# Designing a minibinder for a reelin domain-containing protein

The target is a reelin domain-containing protein from Latimeria chalumnae: MKVQVALLSWACAGLCLISYTAGFSHGAGHSACSDMRPKHISTQPQNPKSNYISVYTNKSSYLPGDNMPVTVRSTRDFMGFLIQARRLSDDRIAGTFVVIPPGSKLLTCFEDGDTVTHSDKSLKRNLSFVWRAPDQPIGNIKFFVSIVQSYFVYWARIESAVVSD

The starting binder is: EDSLRVERALILEVAPGEEDPDMEGAEDLDPEIALEILREHLRYSPENLQVSEDGMAVRFFYIDDDGTRYLIQALIDWDF

Modelled complex:
Amino acid sequence: MKVQVALLSWACAGLCLISYTAGFSHGAGHSACSDMRPKHISTQPQNPKSNYISVYTNKSSYLPGDNMPVTVRSTRDFMGFLIQARRLSDDRIAGTFVVIPPGSKLLTCFEDGDTVTHSDKSLKRNLSFVWRAPDQPIGNIKFFVSIVQSYFVYWARIESAVVSD
Amino acid sequence: EDSLRVERALILEVAPGEEDPDMEGAEDLDPEIALEILREHLRYSPENLQVSEDGMAVRFFYIDDDGTRYLIQALIDWDF
Repeated sequence: MKVQVALLSWACAGLCLISYTAGFSHGAGHSACSDMRPKHISTQPQNPKSNYISVYTNKSSYLPGDNMPVTVRSTRDFMGFLIQARRLSDDRIAGTFVVIPPGSKLLTCFEDGDTVTHSDKSLKRNLSFVWRAPDQPIGNIKFFVSIVQSYFVYWARIESAVVSD
Repeated sequence: EDSLRVERALILEVAPGEEDPDMEGAEDLDPEIALEILREHLRYSPENLQVSEDGMAVRFFYIDDDGTRYLIQALIDWDF
């Protein structure tokens, strides 16, 4: 009579404890290159105005071939992200990331190193990158960041200020 | 394709109208079966899903073809 009861208590506690088991995340796939959105069933991105994530550049302009620091900051933990620089004229991905933070990896959407995504499930708050402008003039750009807090909670295409060439 | 996975799941038969059973008596549910049920629930009844504060666990009711009511709890995993 008592033997079967022992299995039950662990099930509830076990689920709570299992939440600390680290899984491996591969980062965004190529399916996210164009729209920068995860493919999560029946989800919509959060309202941009509820966003507490910011994308900073310390310069408002750049020259061809410049290295530009970019910082992503959040007041809450997040796991997943995707960052690109894009030309304002046609929304095409531009430039390359030459320094990326721990827990991230390069993704090739159009050209090598044009995109950065997470490489693990570690919780993140402050991410620093160095972006390198193409050697040719490309016009005004912004940095765009998508942030995934959980399967159901994400922001898509959070913007930096304009960076003028 | 959607990256949703279930790492582990529990299932408990519950009485009609029971809304807050403890999980004493729950049995392991095959993660692949739990995933299929969860995907179907997300398509048709997403507002009836309870999600843990850290976003790593979900809880929902399921009614089978015989009308038997179950509570399912699952640990989920996803990628971007």

Nothing here was measured: all structures and outcomes are computed predictions.

1. Binder L42, in a helix, rests against target I41 and F152 and hydrogen-bonds to S42 through its backbone. Is L42Y predicted to make a better binder, a worse one or an equivalent one? About equivalent, so the starting design remains the current lead. The binder repositions, and Y42 touches target T43 and F152. Contacts gained and lost elsewhere may roughly cancel.

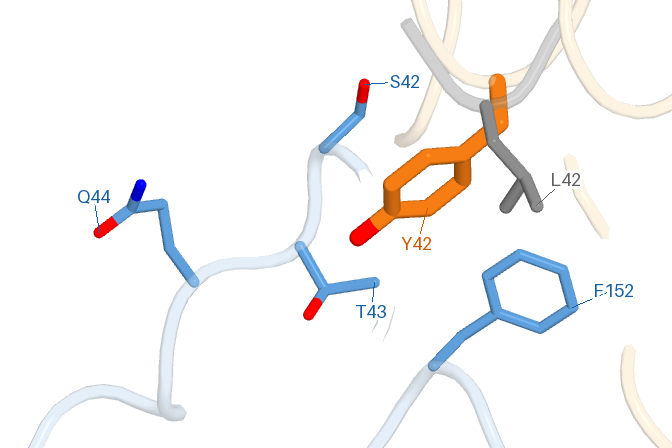
L42Y near target S42, T43 and F152, with the old binder overlaid on the new pose, the old side chain gray, the new one orange and target residues blue. Here and below, any dashes link polar atoms that lie close in one sampled model; some don't hold up in repeat predictions, and the text doesn't count them.

2. Binder E24 has no consistent target contact, while loop residue W78 lies against target H40, M79, S150 and Y151. Would you say E24R+W78R pushes predicted affinity up or down? Far down, and the candidate is dropped. It cannot be placed reliably on the target. Replacing a broad aromatic face with a flexible, charged chain is the likelier cause, though neither mutation is tested alone.

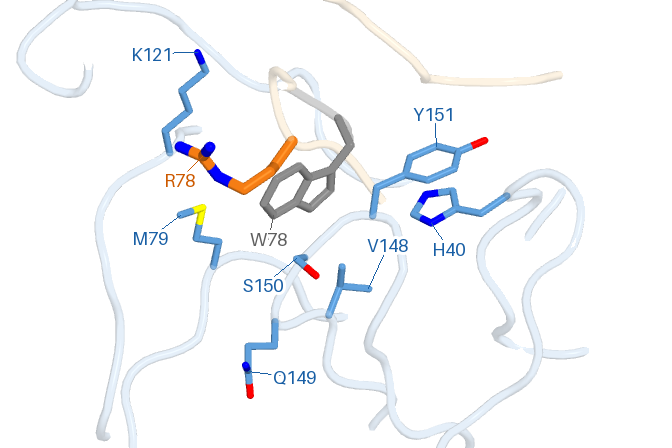
W78R with target H40, M79, S150 and Y151.

3. Binder D2 touches target I41 and hydrogen-bonds to Y151. F80, the binder's last residue, fills a pocket that includes target A28, A32, P38, F81, L82, H118 and V148. Suppose D2K+F80M were introduced: what would happen to predicted binding? It would weaken sharply, so the current lead stands. No dependable binding arrangement emerges. Either the charge reversal or the loss of the ring could be responsible.

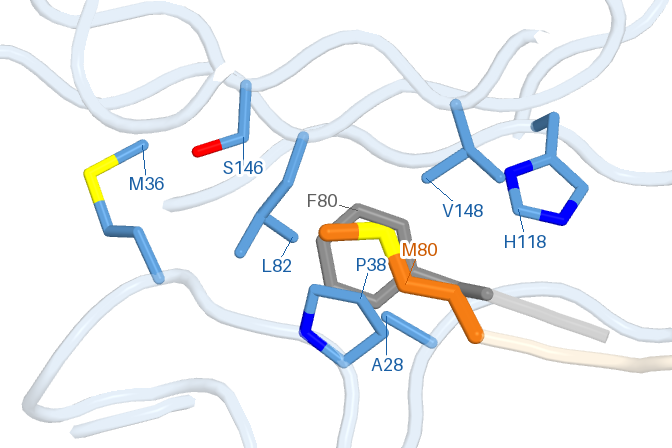
F80M among target A28, P38, L82, H118 and V148.

4. Binder E24 sits in a loop with no lasting hold on the target. What happens to predicted binding when the binder carries E24K? It stays about level, and the mutation is not kept. K24 finds no regular partner either, which probably explains why reversing the charge matters so little.

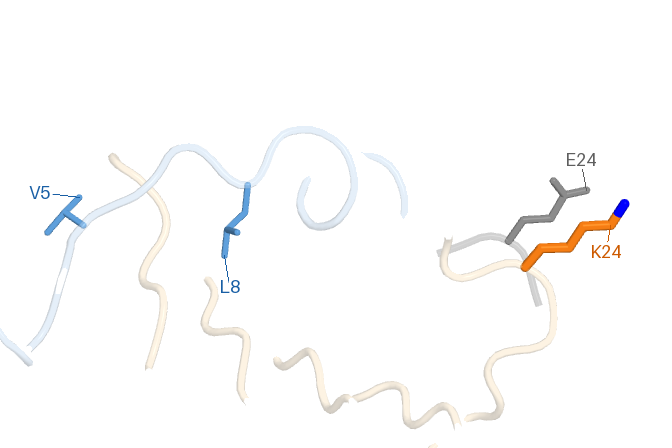
E24K with target V5 and L8.

5. Binder loop residue D22 makes no regular target contact, whereas F80 occupies the pocket. Evaluate D22E+F80I: better, worse or equivalent in the prediction? Worse, and it is set aside. The binder's position becomes uncertain. D22E is a mild change, so suspicion falls on isoleucine, which is hydrophobic but smaller than phenylalanine and branched close to the backbone.

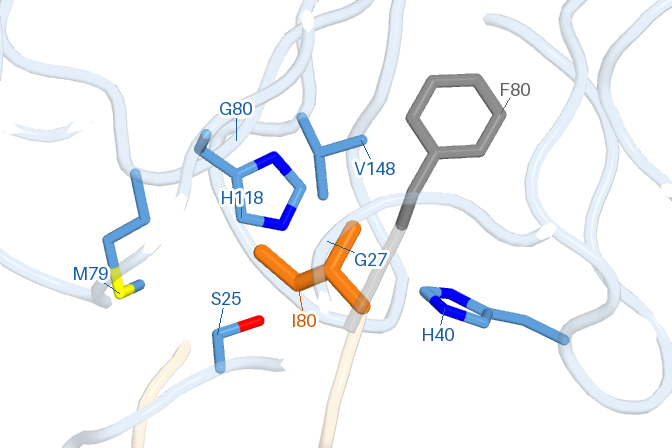
F80I with target G27, H40, H118 and V148.

6. Two binder loop residues meet neighboring target rings: L4 touches Y151, and V51 touches F152. In your view, does L4F+V51Q raise or lower predicted affinity? It lowers it greatly, so neither mutation is kept. No convincing complex forms. Phenylalanine may be too bulky, or glutamine too polar; this candidate cannot separate the two.

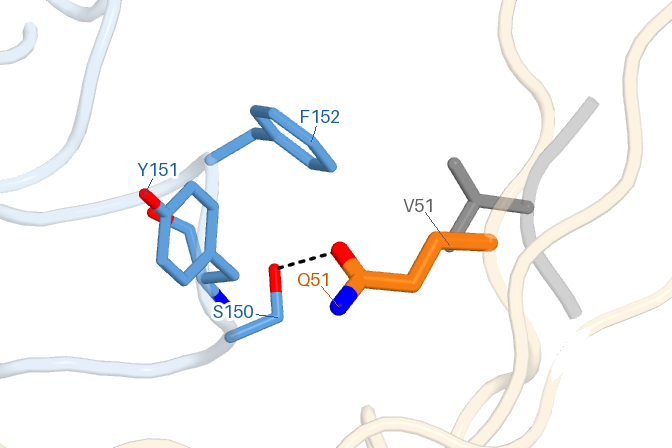
V51Q beside target S150, Y151 and F152.

7. Binder L75, on a strand, only grazes target L15, I18 and S19. Suppose it became L75M: how would binding be expected to respond? With little change, so the current lead keeps its place. The binder settles differently, M75 just brushes target S19, and binder W78 reaches target K121. A contact this marginal probably contributes little with either side chain.

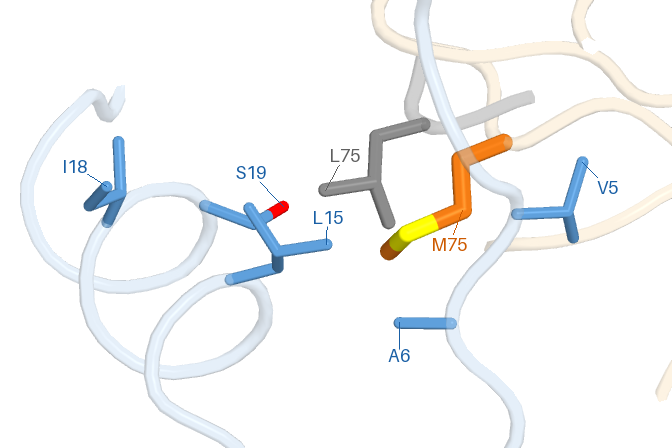
L75M near target L15, I18 and S19.

8. Binder D22 and P46 both lie in loops, and neither touches the target consistently. What happens to predicted binding with D22V+P46D? It improves, and this candidate becomes the current lead. V22 still has no stable partner, D46 skims target M1, and binder R43 now meets target I41. These modest contacts do not clearly explain the gain, and neither mutation can claim it alone.

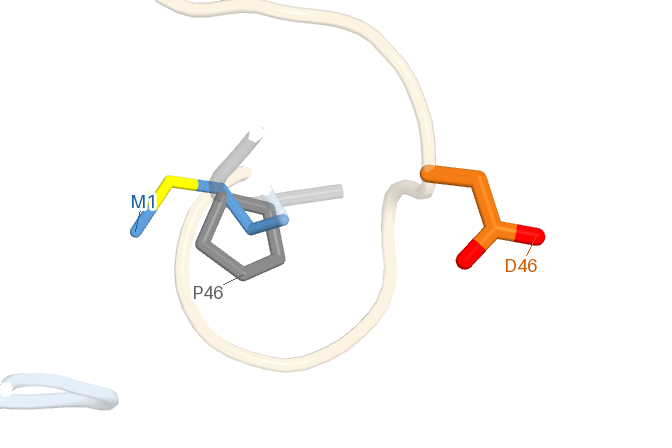
P46D near target M1, with the old binder overlaid on the new pose.

9. In the current lead, binder L4 leans on target Y151, while strand residue E7 has no persistent contact. Is L4W+E7R predicted to be better, worse or equivalent? Much worse, and it is discarded. The binder has no well-defined place on the target. A second large ring at position 4 points toward crowding, although E7R may contribute.

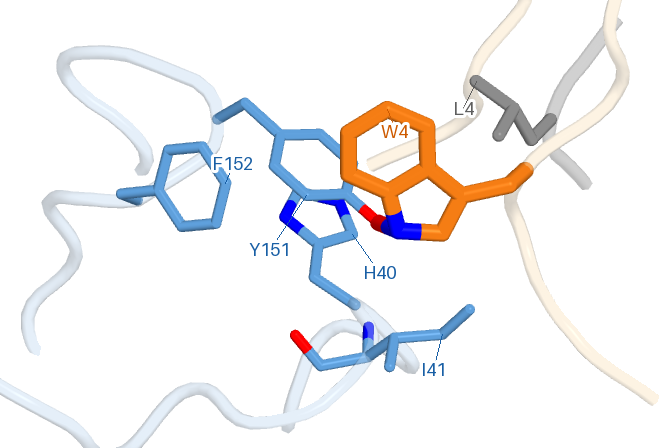
L4W with target H40, I41, Y151 and F152.

10. Take binder L4, against target Y151, on its own. Would you expect L4F to move predicted affinity up or down? Steeply down, so leucine stays. Again the complex cannot be modelled with confidence. This mutation suffices for the loss and could account for candidate 6 too. The site seems to suit leucine's size and shape better than a rigid ring.

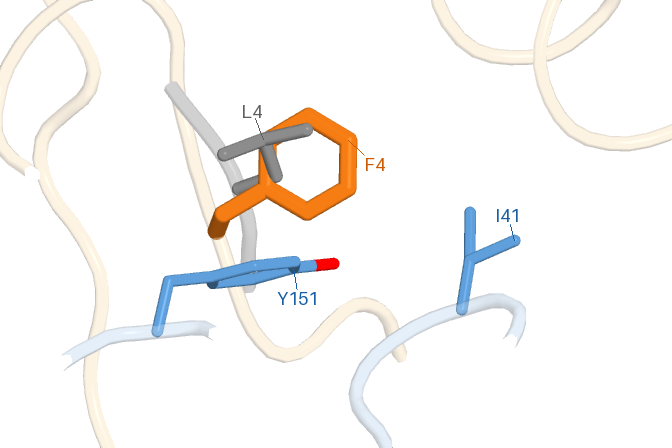
L4F beside target I41 and Y151.

11. Binder R39, in a helix, touches target I41, and F80 sits in the pocket. Suppose R39V+F80Y were introduced: what would happen to predicted binding? It would improve, making this the current lead. V39 keeps the I41 contact. Y80 retains most of the pocket contacts and adds a hydrogen bond to the backbone of target M36. Valine may suit the nonpolar I41, and tyrosine preserves the ring, but their separate contributions are unknown.

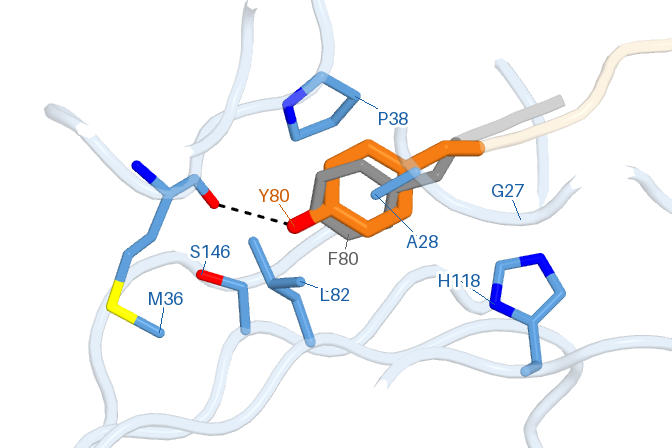
F80Y among target A28, M36, P38, L82 and H118.

12. Binder loop residue L49 contacts target V3 and F152, and strand residue A57 contacts target W10. What becomes of predicted binding with L49F+A57L? It deteriorates badly, and the current lead is unchanged. No trustworthy placement is found. Both mutations add bulk where the proteins already meet, so either might crowd the interface.

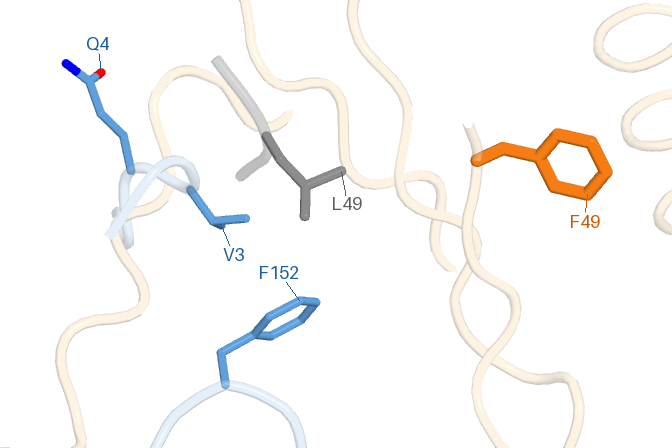
L49F near target V3, Q4 and F152, with the variant overlaid on the earlier design's pose.

13. Binder Y80 fills the pocket and hydrogen-bonds to target M36 and H40. Evaluate Y80W: is the predicted result better, worse or equivalent? Better, and it takes over as the current lead. W80 gives up both hydrogen bonds but adds contacts with target G27 and R37. Filling the pocket with a larger aromatic surface apparently matters more than those bonds, which also fits the poor showing of the methionine and isoleucine candidates.

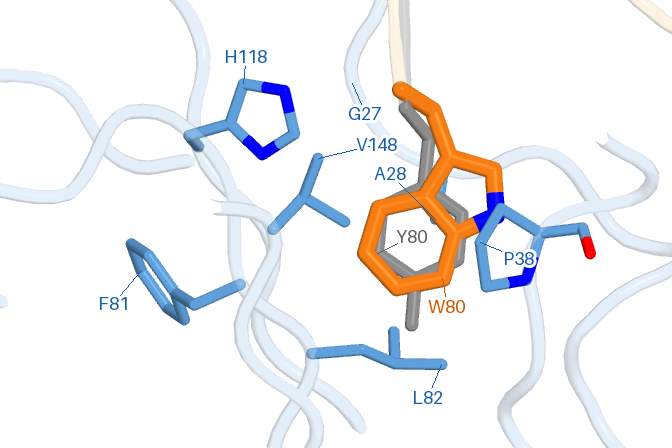
Y80W among target G27, A28, P38, F81, L82, H118 and V148.

14. Binder L75 now rests against target L15 and I18. What is your guess for L75E: does predicted affinity rise or fall? Neither, it seems, and leucine is retained. E75 only brushes I18. Since methionine and glutamate are both tolerated, this hydrophobic contact is probably peripheral.

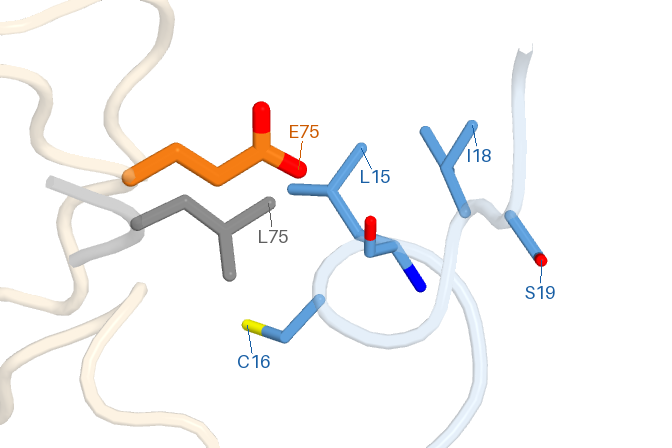
L75E near target L15, I18 and S19.

15. Binder D2 lies against target K39 and Y151 and hydrogen-bonds to Y151. Suppose D2E were introduced: what would predicted binding do? It would weaken, so aspartate stays. E2 loses those interactions and merely grazes target I41. The charge is unchanged, which suggests that the extra carbon puts the carboxylate out of position.

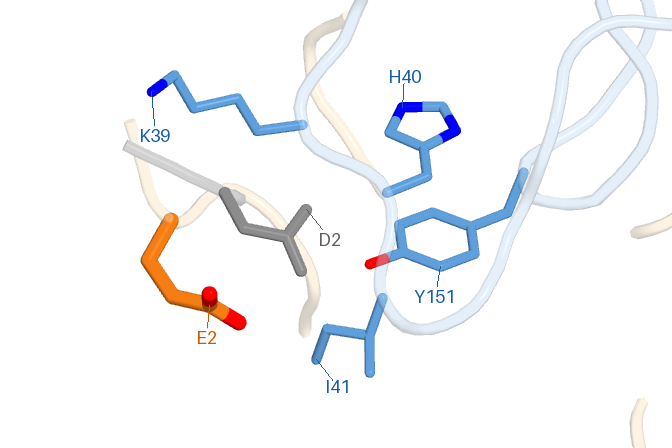
D2E with target K39, I41 and Y151.

The best design is candidate 13, which differs from the start by D22V+R39V+P46D+F80W. It is predicted to bind far better, with a confidently modelled interface.

Its sequence is: EDSLRVERALILEVAPGEEDPVMEGAEDLDPEIALEILVEHLRYSDENLQVSEDGMAVRFFYIDDDGTRYLIQALIDWDW

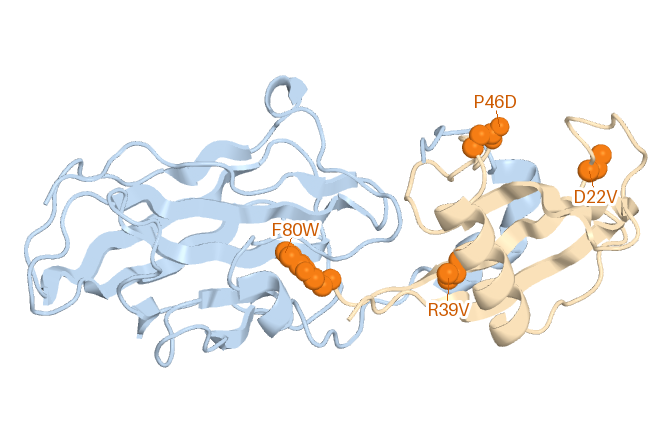
The final complex, with the target pale blue, the binder pale orange and side chains that differ from the start as orange spheres.

Against this target, the predictions favor a large aromatic side chain at binder position 80, in the pocket formed by target A28, A32, P38, F81, L82, H118 and V148. Tryptophan does best of those tried. Nearby, binder W78 covers target M79, S150 and Y151, and binder D77 forms a salt bridge with target K121, though its value is untested.

Around target Y151, the predictions favor an exact fit: a short acidic aspartate at binder position 2 and leucine at position 4. Target F152 is met by aliphatic binder residues L42, L49, V51 and V58, with tyrosine tolerated at 42. Binder positions 24 and 75 accept the substitutions tried.

The clearest things to avoid are a ring at binder position 4 and a longer side chain at 2. On the weaker evidence of paired mutations, the predictions also disfavor losing the ring at 78 or 80 and adding bulk at 49 and 57 together.